The target is a PemK-like, MazF-like toxin of a type II toxin-antitoxin system from an unclassified Sarcina, possibly one domain of the full protein. The site is a helix near its C-terminus, together with the neighboring loops and a short strand.

Target sequence: MLTIEQGDIIKIDRGKVPFLVVSSDYFNTSGMLVVCPIVPSADEDALHVRIRGQRTEGVVLCEDIVSFSARKRGCTSIDRIQTGELLEIIYRIQSIFDFFPHAK

The starting design is a helical minibinder of 69 residues: HISRKELNKELKLPIIKRALKDMKKKLSPKDFKEFYKEIEKIKEKIKSNDSSYQKDLSEVIRKFGEKIQ

Structure prediction before any mutation:
């Protein structure tokens, strides 16, 4: 049984849209995954990131953050993105959560 | 209510801040110095409202992301 890793592109059982695993490998050991969908096209946006995997091409919707139990729902790793793509996506996801009480 | 366009405008500096913080930890000092120079060029494009900064930012992060460790 293959371990699902951060940066893997997965197919979730009965799902038609591939997902990018954005949660850390440590978090994933809990049996939960946090993912973002990959769609064929999307409007230009700071949170829409085009990727080119070896076999998978599309746009990651960084704002469409979903968690699920990998123990309850099967999934399969089908591709992996490049490290530079993953880092960019993580930085953009992180920017959603910046906390600035009384900022500006 | 913030429109999507307004949100995109407000996210660019936090994205850059996250990238700088992480790349400082992960790149060699030499590579970080070059990364920093590229980021400063992108900041100038942002100040001049040059939307091509988005493509430049993606390219810079991806280029230097291949140099970490």
């Amino acid at each position: 049984m293959l371990t699902i890793e951060q940066g893997d592109i997965i197919k979730i059982d009965r799902g038609k849209v591939p997902f990018l695993v954005v949660s850390s490998d440590y978090f994933n050991t809990s049996g939960m995954l946090v993912v973002c969908p990959i769609v064929p096209s999307a409007d230009e946006d700071a949170l829409h990131v085009r990727i080119r995997g070896q076999r998978t091409e599309g746009v990651v919707l960084c704002e469409d953050i979903v968690s699920f139990s990998a123990r309850k729902r099967g999934c399969t790793s089908i591709d992996r993105i490049q490290t530079g793509e993953l880092l960019e996506i993580i930085y953009r996801i992180q920017s959603i959560f910046d906390f600035f009480p009384h900022a500006k | 209510h913030i429109s999507r366009k307004e949100l995109n405008k407000e996210l660019k500096l936090p994205i850059i801040k996250r990238a700088l913080k992480d790349m400082k930890k992960k790149l060699s000092p030499k590579d970080f110095k070059e990364f920093y120079k590229e980021i400063e060029k992108i900041k100038e494009k942002i100040k001049s409202n040059d939307s091509s900064y988005q493509k430049d930012l993606s390219e810079v992060i991806r280029k230097f992301g291949e140099k970490i460790q």

All structures and changes in binding described here come from computation, not experiment. The binder meets the site with its first and third helices. Each round mutates the best design so far and is judged against it.

The first round makes Arg62Thr, and predicted binding is greatly reduced. In the binder's third helix, Arg62 forms salt bridges with target Glu85 and Glu88, hydrogen-bonds to the backbone of target Arg50, and packs against target Gly84 and Glu85. Threonine probably lacks the reach and charge for this role, and the variant cannot be placed reliably on the target.

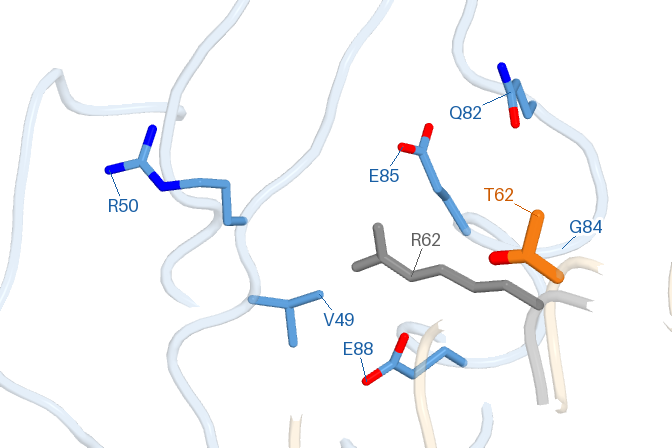
Arg62Thr near target Arg50, Glu85 and Glu88, with the old side chain gray, the new one orange and target residues blue. Here and below, any dashes link polar atoms that lie close in one sampled model; some don't hold up in repeat predictions, and the text doesn't count them.

Ala19Phe, in the first helix, sharply reduces predicted binding. The alanine methyl rests against target Tyr91. No dependable pose emerges with phenylalanine, which suggests that there is no room for a ring here.

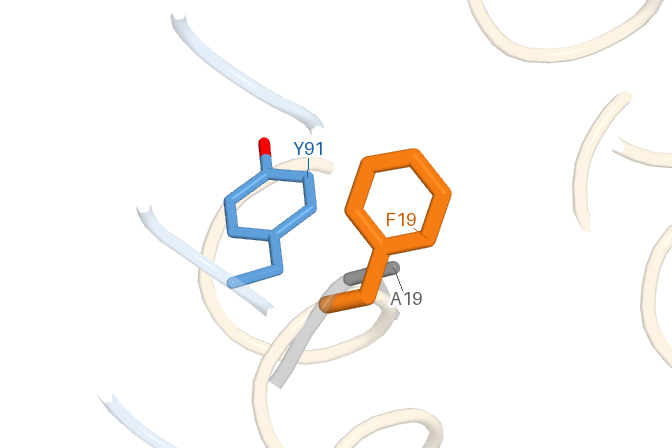
Ala19Phe beside target Tyr91, overlaid on the earlier design's pose.

The next round combines Leu11Asp, Ile61Lys, Gly65Thr and Glu66Leu, and predicted binding is much reduced. Beforehand, Leu11 packs on target Leu47 and Ser95, Ile61 packs on target Glu88 and Tyr91, Gly65 skims the start of the target helix, and Glu66 hydrogen-bonds to the target's Gly84 backbone. Afterward, the pose is uncertain. Putting charges at nonpolar contacts is plausibly costly, but no single mutation can be blamed.

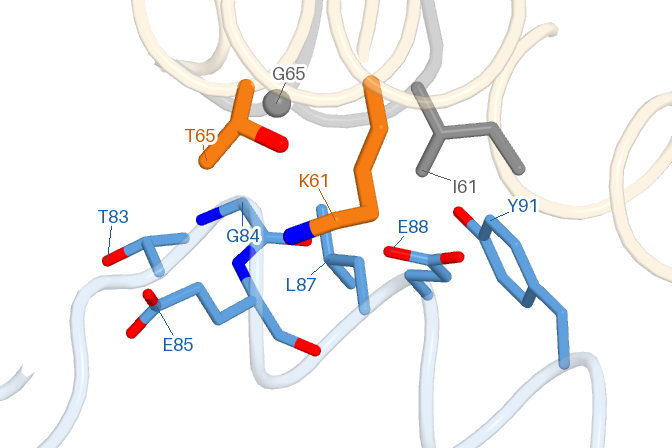
Ile61Lys and Gly65Thr near target Gly84, Glu88 and Tyr91, overlaid on the earlier design's pose.

With Ile61Leu alone, predicted binding is reduced. Both isomers pack against target Glu88 and Tyr91, so the contacts do not explain the loss. Isoleucine's branching may simply fit better.

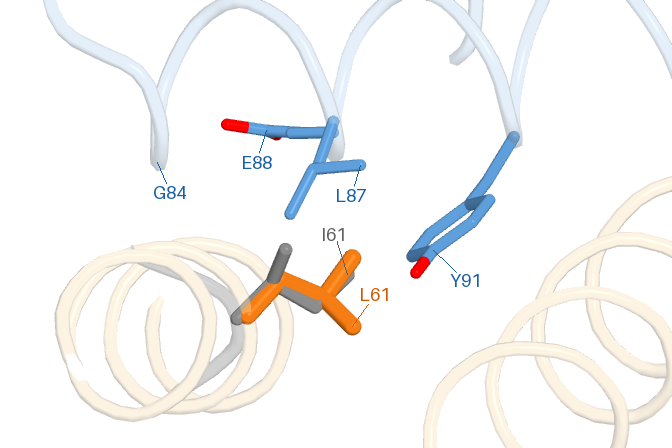
Ile61Leu beside target Glu88 and Tyr91.

Arg4Val, Ile15Val, Ala19Val and Glu66Arg together reduce predicted binding severely. The original Arg4 forms salt bridges with target Asp45 and Glu63, while Ile15, Ala19 and Glu66 touch target Arg92, Tyr91 and Gly84, respectively. The variant has no trustworthy pose. Lost charge pairing or crowding at binder position 19 could contribute, though the effects cannot be separated.

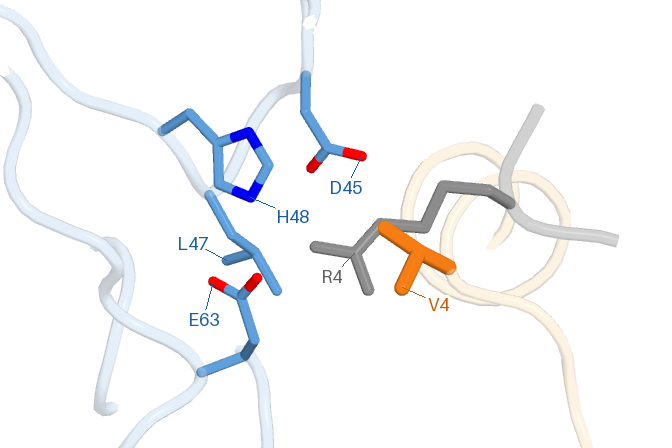
Arg4Val near target Asp45 and Glu63.

Predicted binding is greatly reduced by Leu11Met. Methionine keeps the contact with target Ser95 but leaves target Leu47 for Ile96 and Phe99. Elsewhere, binder Ile15 gains a backbone hydrogen bond to target Ser95, and binder Arg4 stops packing on target Asp45. The new contacts apparently cannot replace the fit of a branched leucine against the target loop.

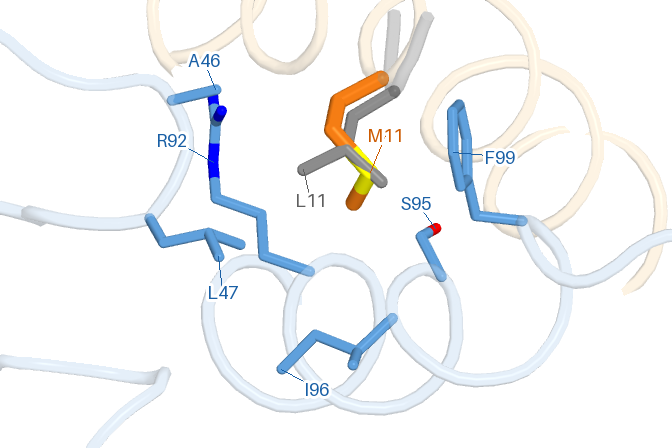
Leu11Met among target Leu47, Ser95, Ile96 and Phe99.

Pro14His also lies in the first helix, and it reduces predicted binding. Proline packs on target Ser95, whereas histidine hydrogen-bonds to target Asp98 and packs on Asp98 and Phe100. Meanwhile, binder Arg4 loses its packing on target Asp45, and binder Glu66 and Ile68 lose contact with target Gly84 and Leu87. The larger ring may shift the binder, gaining locally at a cost to both ends.

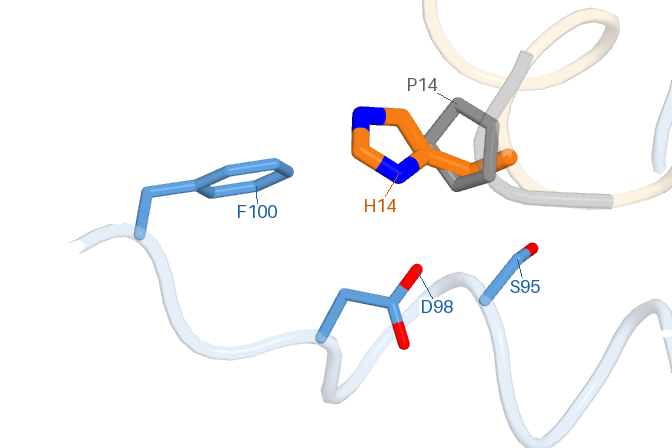
Pro14His near target Ser95, Asp98 and Phe100.

The following round combines Glu10Val, Pro14Asn, Ile15Val and Glu66Asn, and predicted binding is improved. Asn14 keeps the packing on target Ser95 and hydrogen-bonds to its backbone and to target Asp98. Val15 touches target Tyr91 as well as Arg92. Asn66 keeps the bond to the target's Gly84 backbone and adds one to Gln82, while binder position 10 makes no lasting contact in either form.

Nearby, binder Leu11 and Lys12 now pack on target Ala46, and binder Arg18 bonds to the target's Phe97 backbone. Binder Arg4 loses its packing on target Asp45 and its bridge to Glu63, and binder Asn8 loses its bond to Asp45. Compact amides seem suited to the polar edges of this site, although credit belongs to the set. All four mutations are carried forward.

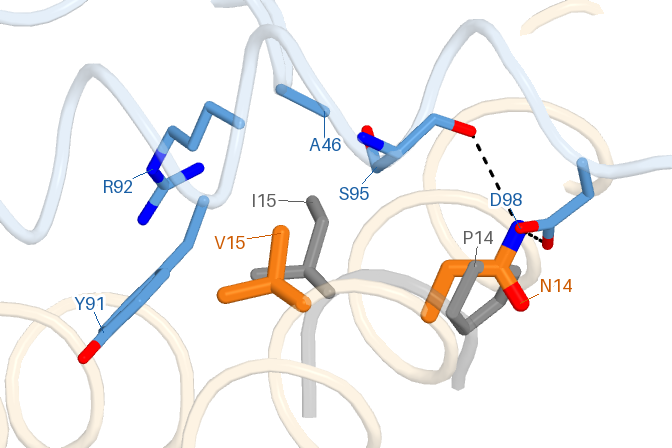
Ile15Val and Pro14Asn near target Tyr91, Arg92, Ser95 and Asp98.

After Lys26Asp, predicted binding is strongly reduced. The lysine only brushes target Leu87, yet the variant has no reliable pose. So faint a contact does not account for this, though added negative charge may be unwelcome near an acidic site.

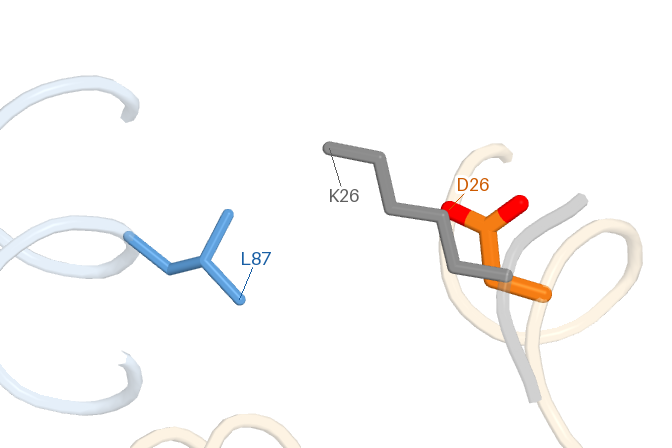
Lys26Asp near target Leu87.

Arg62Lys greatly reduces predicted binding. Lysine keeps the charge but only packs on target Gly84, losing the salt bridges to target Glu85 and Glu88 and the bond to the Arg50 backbone. Binder Arg18 also loses its bond to target Phe97, while binder Asn14 gains packing on target Asp98. Arginine's broad guanidinium group, able to engage several partners at once, appears to matter more than charge alone.

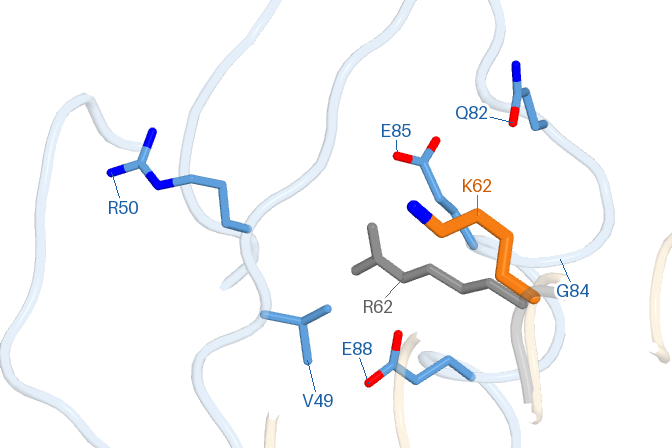
Arg62Lys near target Arg50, Gly84, Glu85 and Glu88.

For Ile68Met, near the binder's C-terminus, predicted binding is much reduced. Methionine packs on target Leu87, which isoleucine only grazes at this stage. The closer contact leaves the loss unexplained.

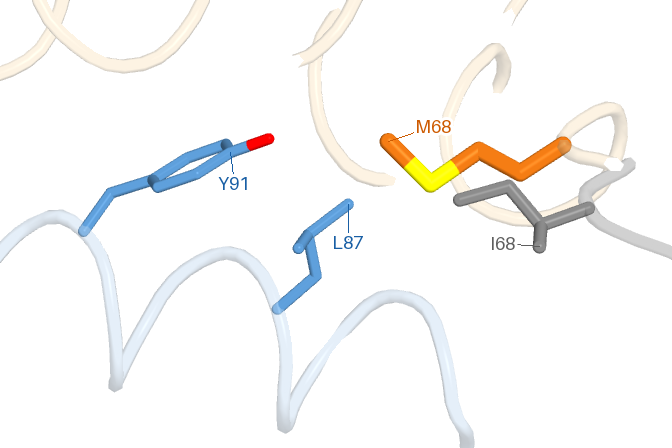
Ile68Met near target Leu87 and Tyr91.

Tyr53Ala improves predicted binding. Neither side chain keeps contact with the target, but the neighbors in the third helix respond. Binder Gln54 gains hydrogen bonds to the target's Asp45 backbone and Arg92, and binder Ser58 gains one to Arg92, while binder Arg18 loses its salt bridge with target Asp98. Removing the ring may let this end of the helix settle against the site. The mutation joins the best design so far.

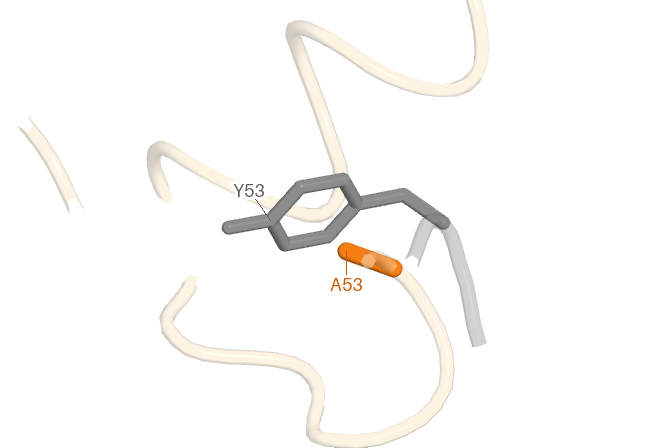
Tyr53Ala, with no target residue close enough to draw.

Lys47Glu leaves predicted binding essentially unchanged and is not kept. This position in the binder's second helix has no steady contact with the target before or after, which probably explains why it tolerates a charge reversal.

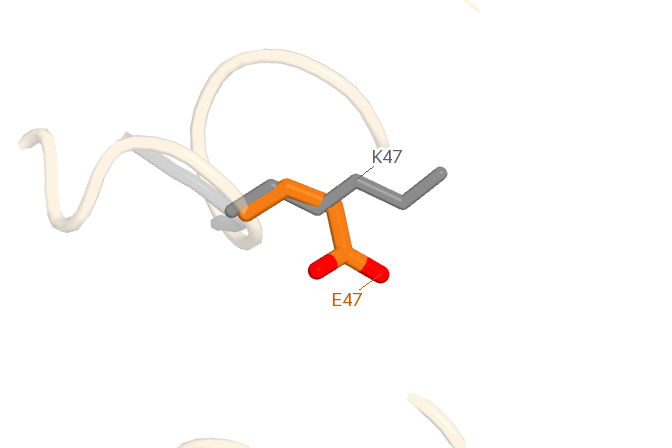
Lys47Glu, with no target residue within drawing range.

With Arg18His, predicted binding is improved. By now the arginine packs on target Tyr91 and Gln94 without pairing with Asp98. Histidine preserves that packing and hydrogen-bonds to target Asp98, so a compact polar ring seems to serve both purposes. It is carried forward.

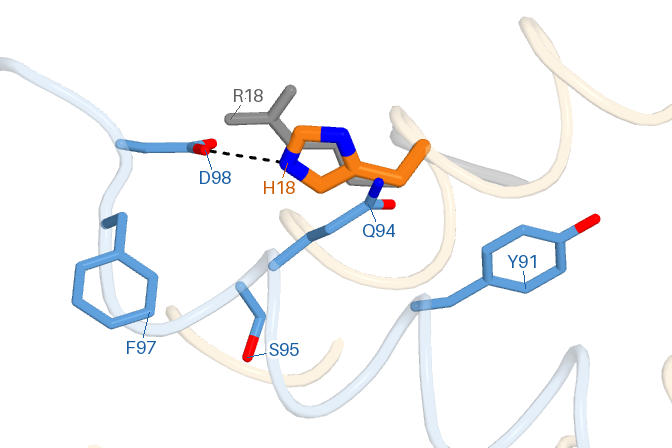
Arg18His among target Tyr91, Gln94 and Asp98.

Arg62Met reduces predicted binding. Methionine packs along target Gln82, Gly84 and Glu85, and binder His18 gains packing on target Asp98, but the arginine's salt bridges and backbone hydrogen bond disappear. A long nonpolar chain seems to replace only the packing part of arginine's role.

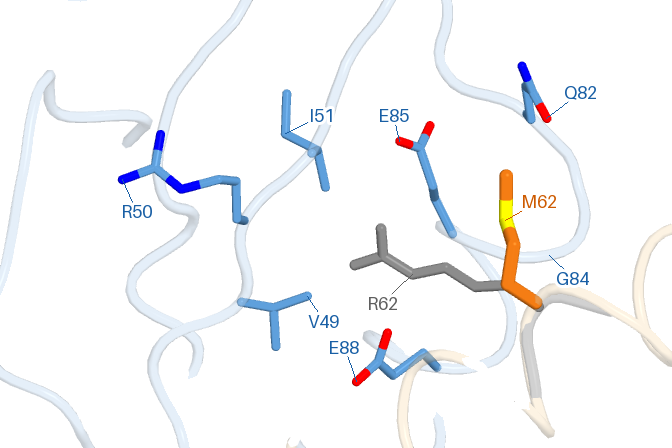
Arg62Met near target Gln82, Gly84, Glu85 and Glu88.

Predicted binding is reduced by Asp22Tyr. The aspartate, in the first helix, both packs on target Tyr91 and hydrogen-bonds to it. Tyrosine packs on target Tyr91 and Leu87 but loses that bond, and a new one from binder His18 to target Gln94 apparently does not compensate.

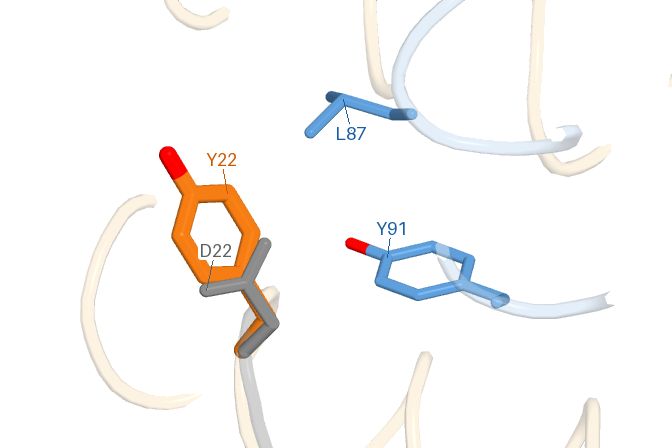
Asp22Tyr beside target Leu87 and Tyr91.

Arg4Pro brings a large reduction in predicted binding. It removes the salt bridge with target Asp45, and no credible pose remains. The lost charge pair is a likely cause, though proline may also disturb the start of the binder's first helix.

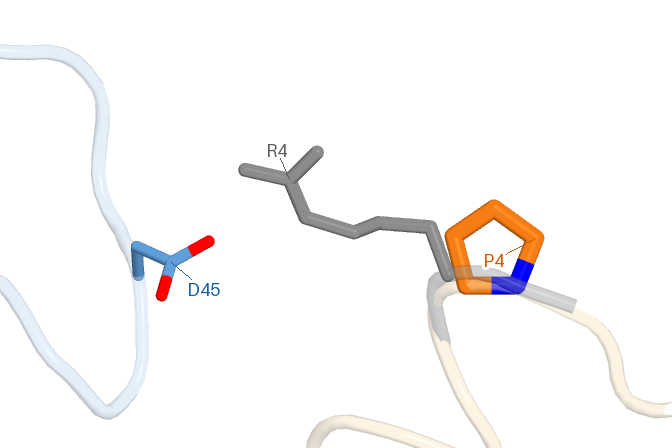
Arg4Pro near target Asp45, overlaid on the earlier design's pose.

Under Leu57Ile, predicted binding is about the same, and leucine stays. Either side chain only grazes target Arg92 from the third helix, so branching probably matters little here.

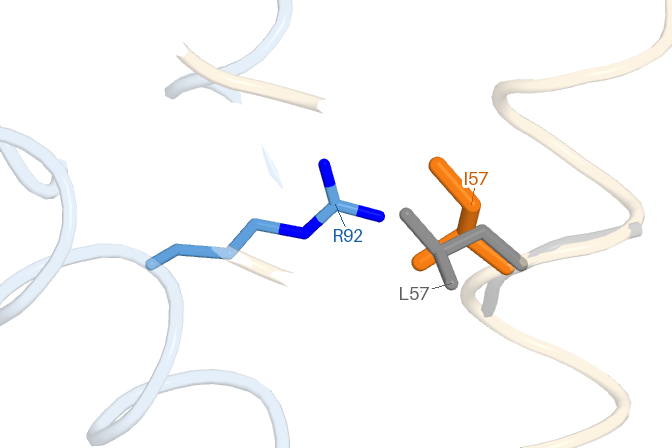
Leu57Ile near target Arg92.

Asp22Leu reduces predicted binding steeply. Leucine still packs on target Tyr91 but cannot hydrogen-bond to it. Both replacements at this position lose that bond, which suggests that it matters, and tyrosine's extra packing may explain its smaller penalty.

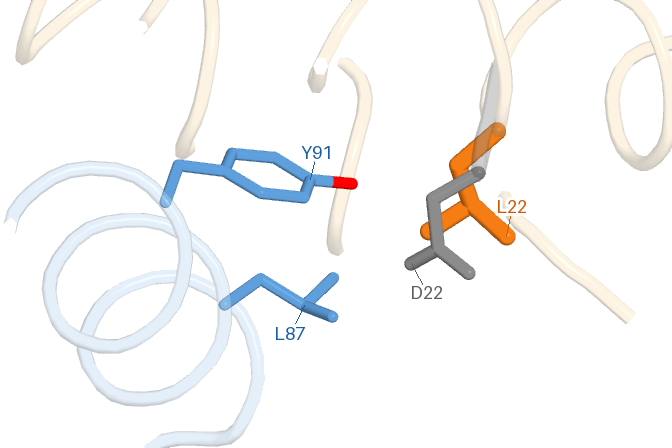
Asp22Leu beside target Leu87 and Tyr91.

The best design overall carries Glu10Val, Pro14Asn, Ile15Val, Arg18His, Tyr53Ala and Glu66Asn. Its predicted binding is greatly improved over the start, and its interface is modelled with confidence.

Final sequence: HISRKELNKVLKLNVIKHALKDMKKKLSPKDFKEFYKEIEKIKEKIKSNDSSAQKDLSEVIRKFGNKIQ

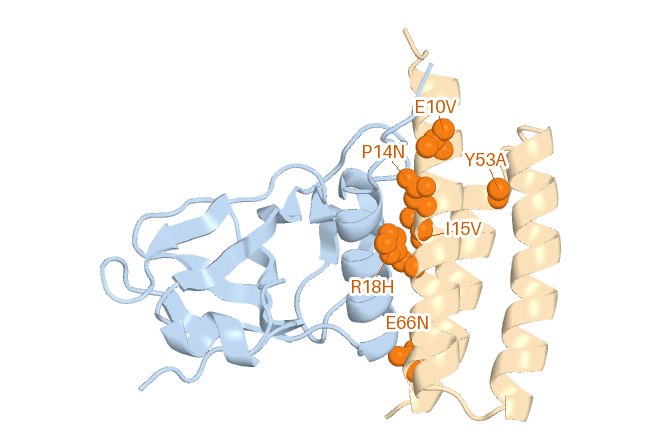
The final complex, with the target pale blue, the binder pale orange and the side chains changed from the start as orange spheres.

Against this target, the predictions favor a close fit around its Tyr91, with a small alanine at binder position 19, isoleucine at 61 and a hydrogen-bonding aspartate at 22. The target's Glu85 and Glu88 are best met by arginine at binder position 62. Its loop from Asp45 to Leu47 suits arginine at binder position 4 and leucine at 11. Near target Ser95 and Asp98, compact polar groups are favored: histidine at binder position 18 and, with support only from a combined round, asparagine at 14. Binder Gln54 and Ser58 supply hydrogen bonds to target Arg92, apparently helped by a small residue at 53.

The predictions argue against added bulk at binder position 19, any tested substitute for its Arg62, and trading the hydrogen bond at 22 for packing. They also disfavor proline at 4, methionine at 11 or 68, histidine at 14 and aspartate at 26. Here, neither chemical similarity nor extra contact guarantees better predicted binding.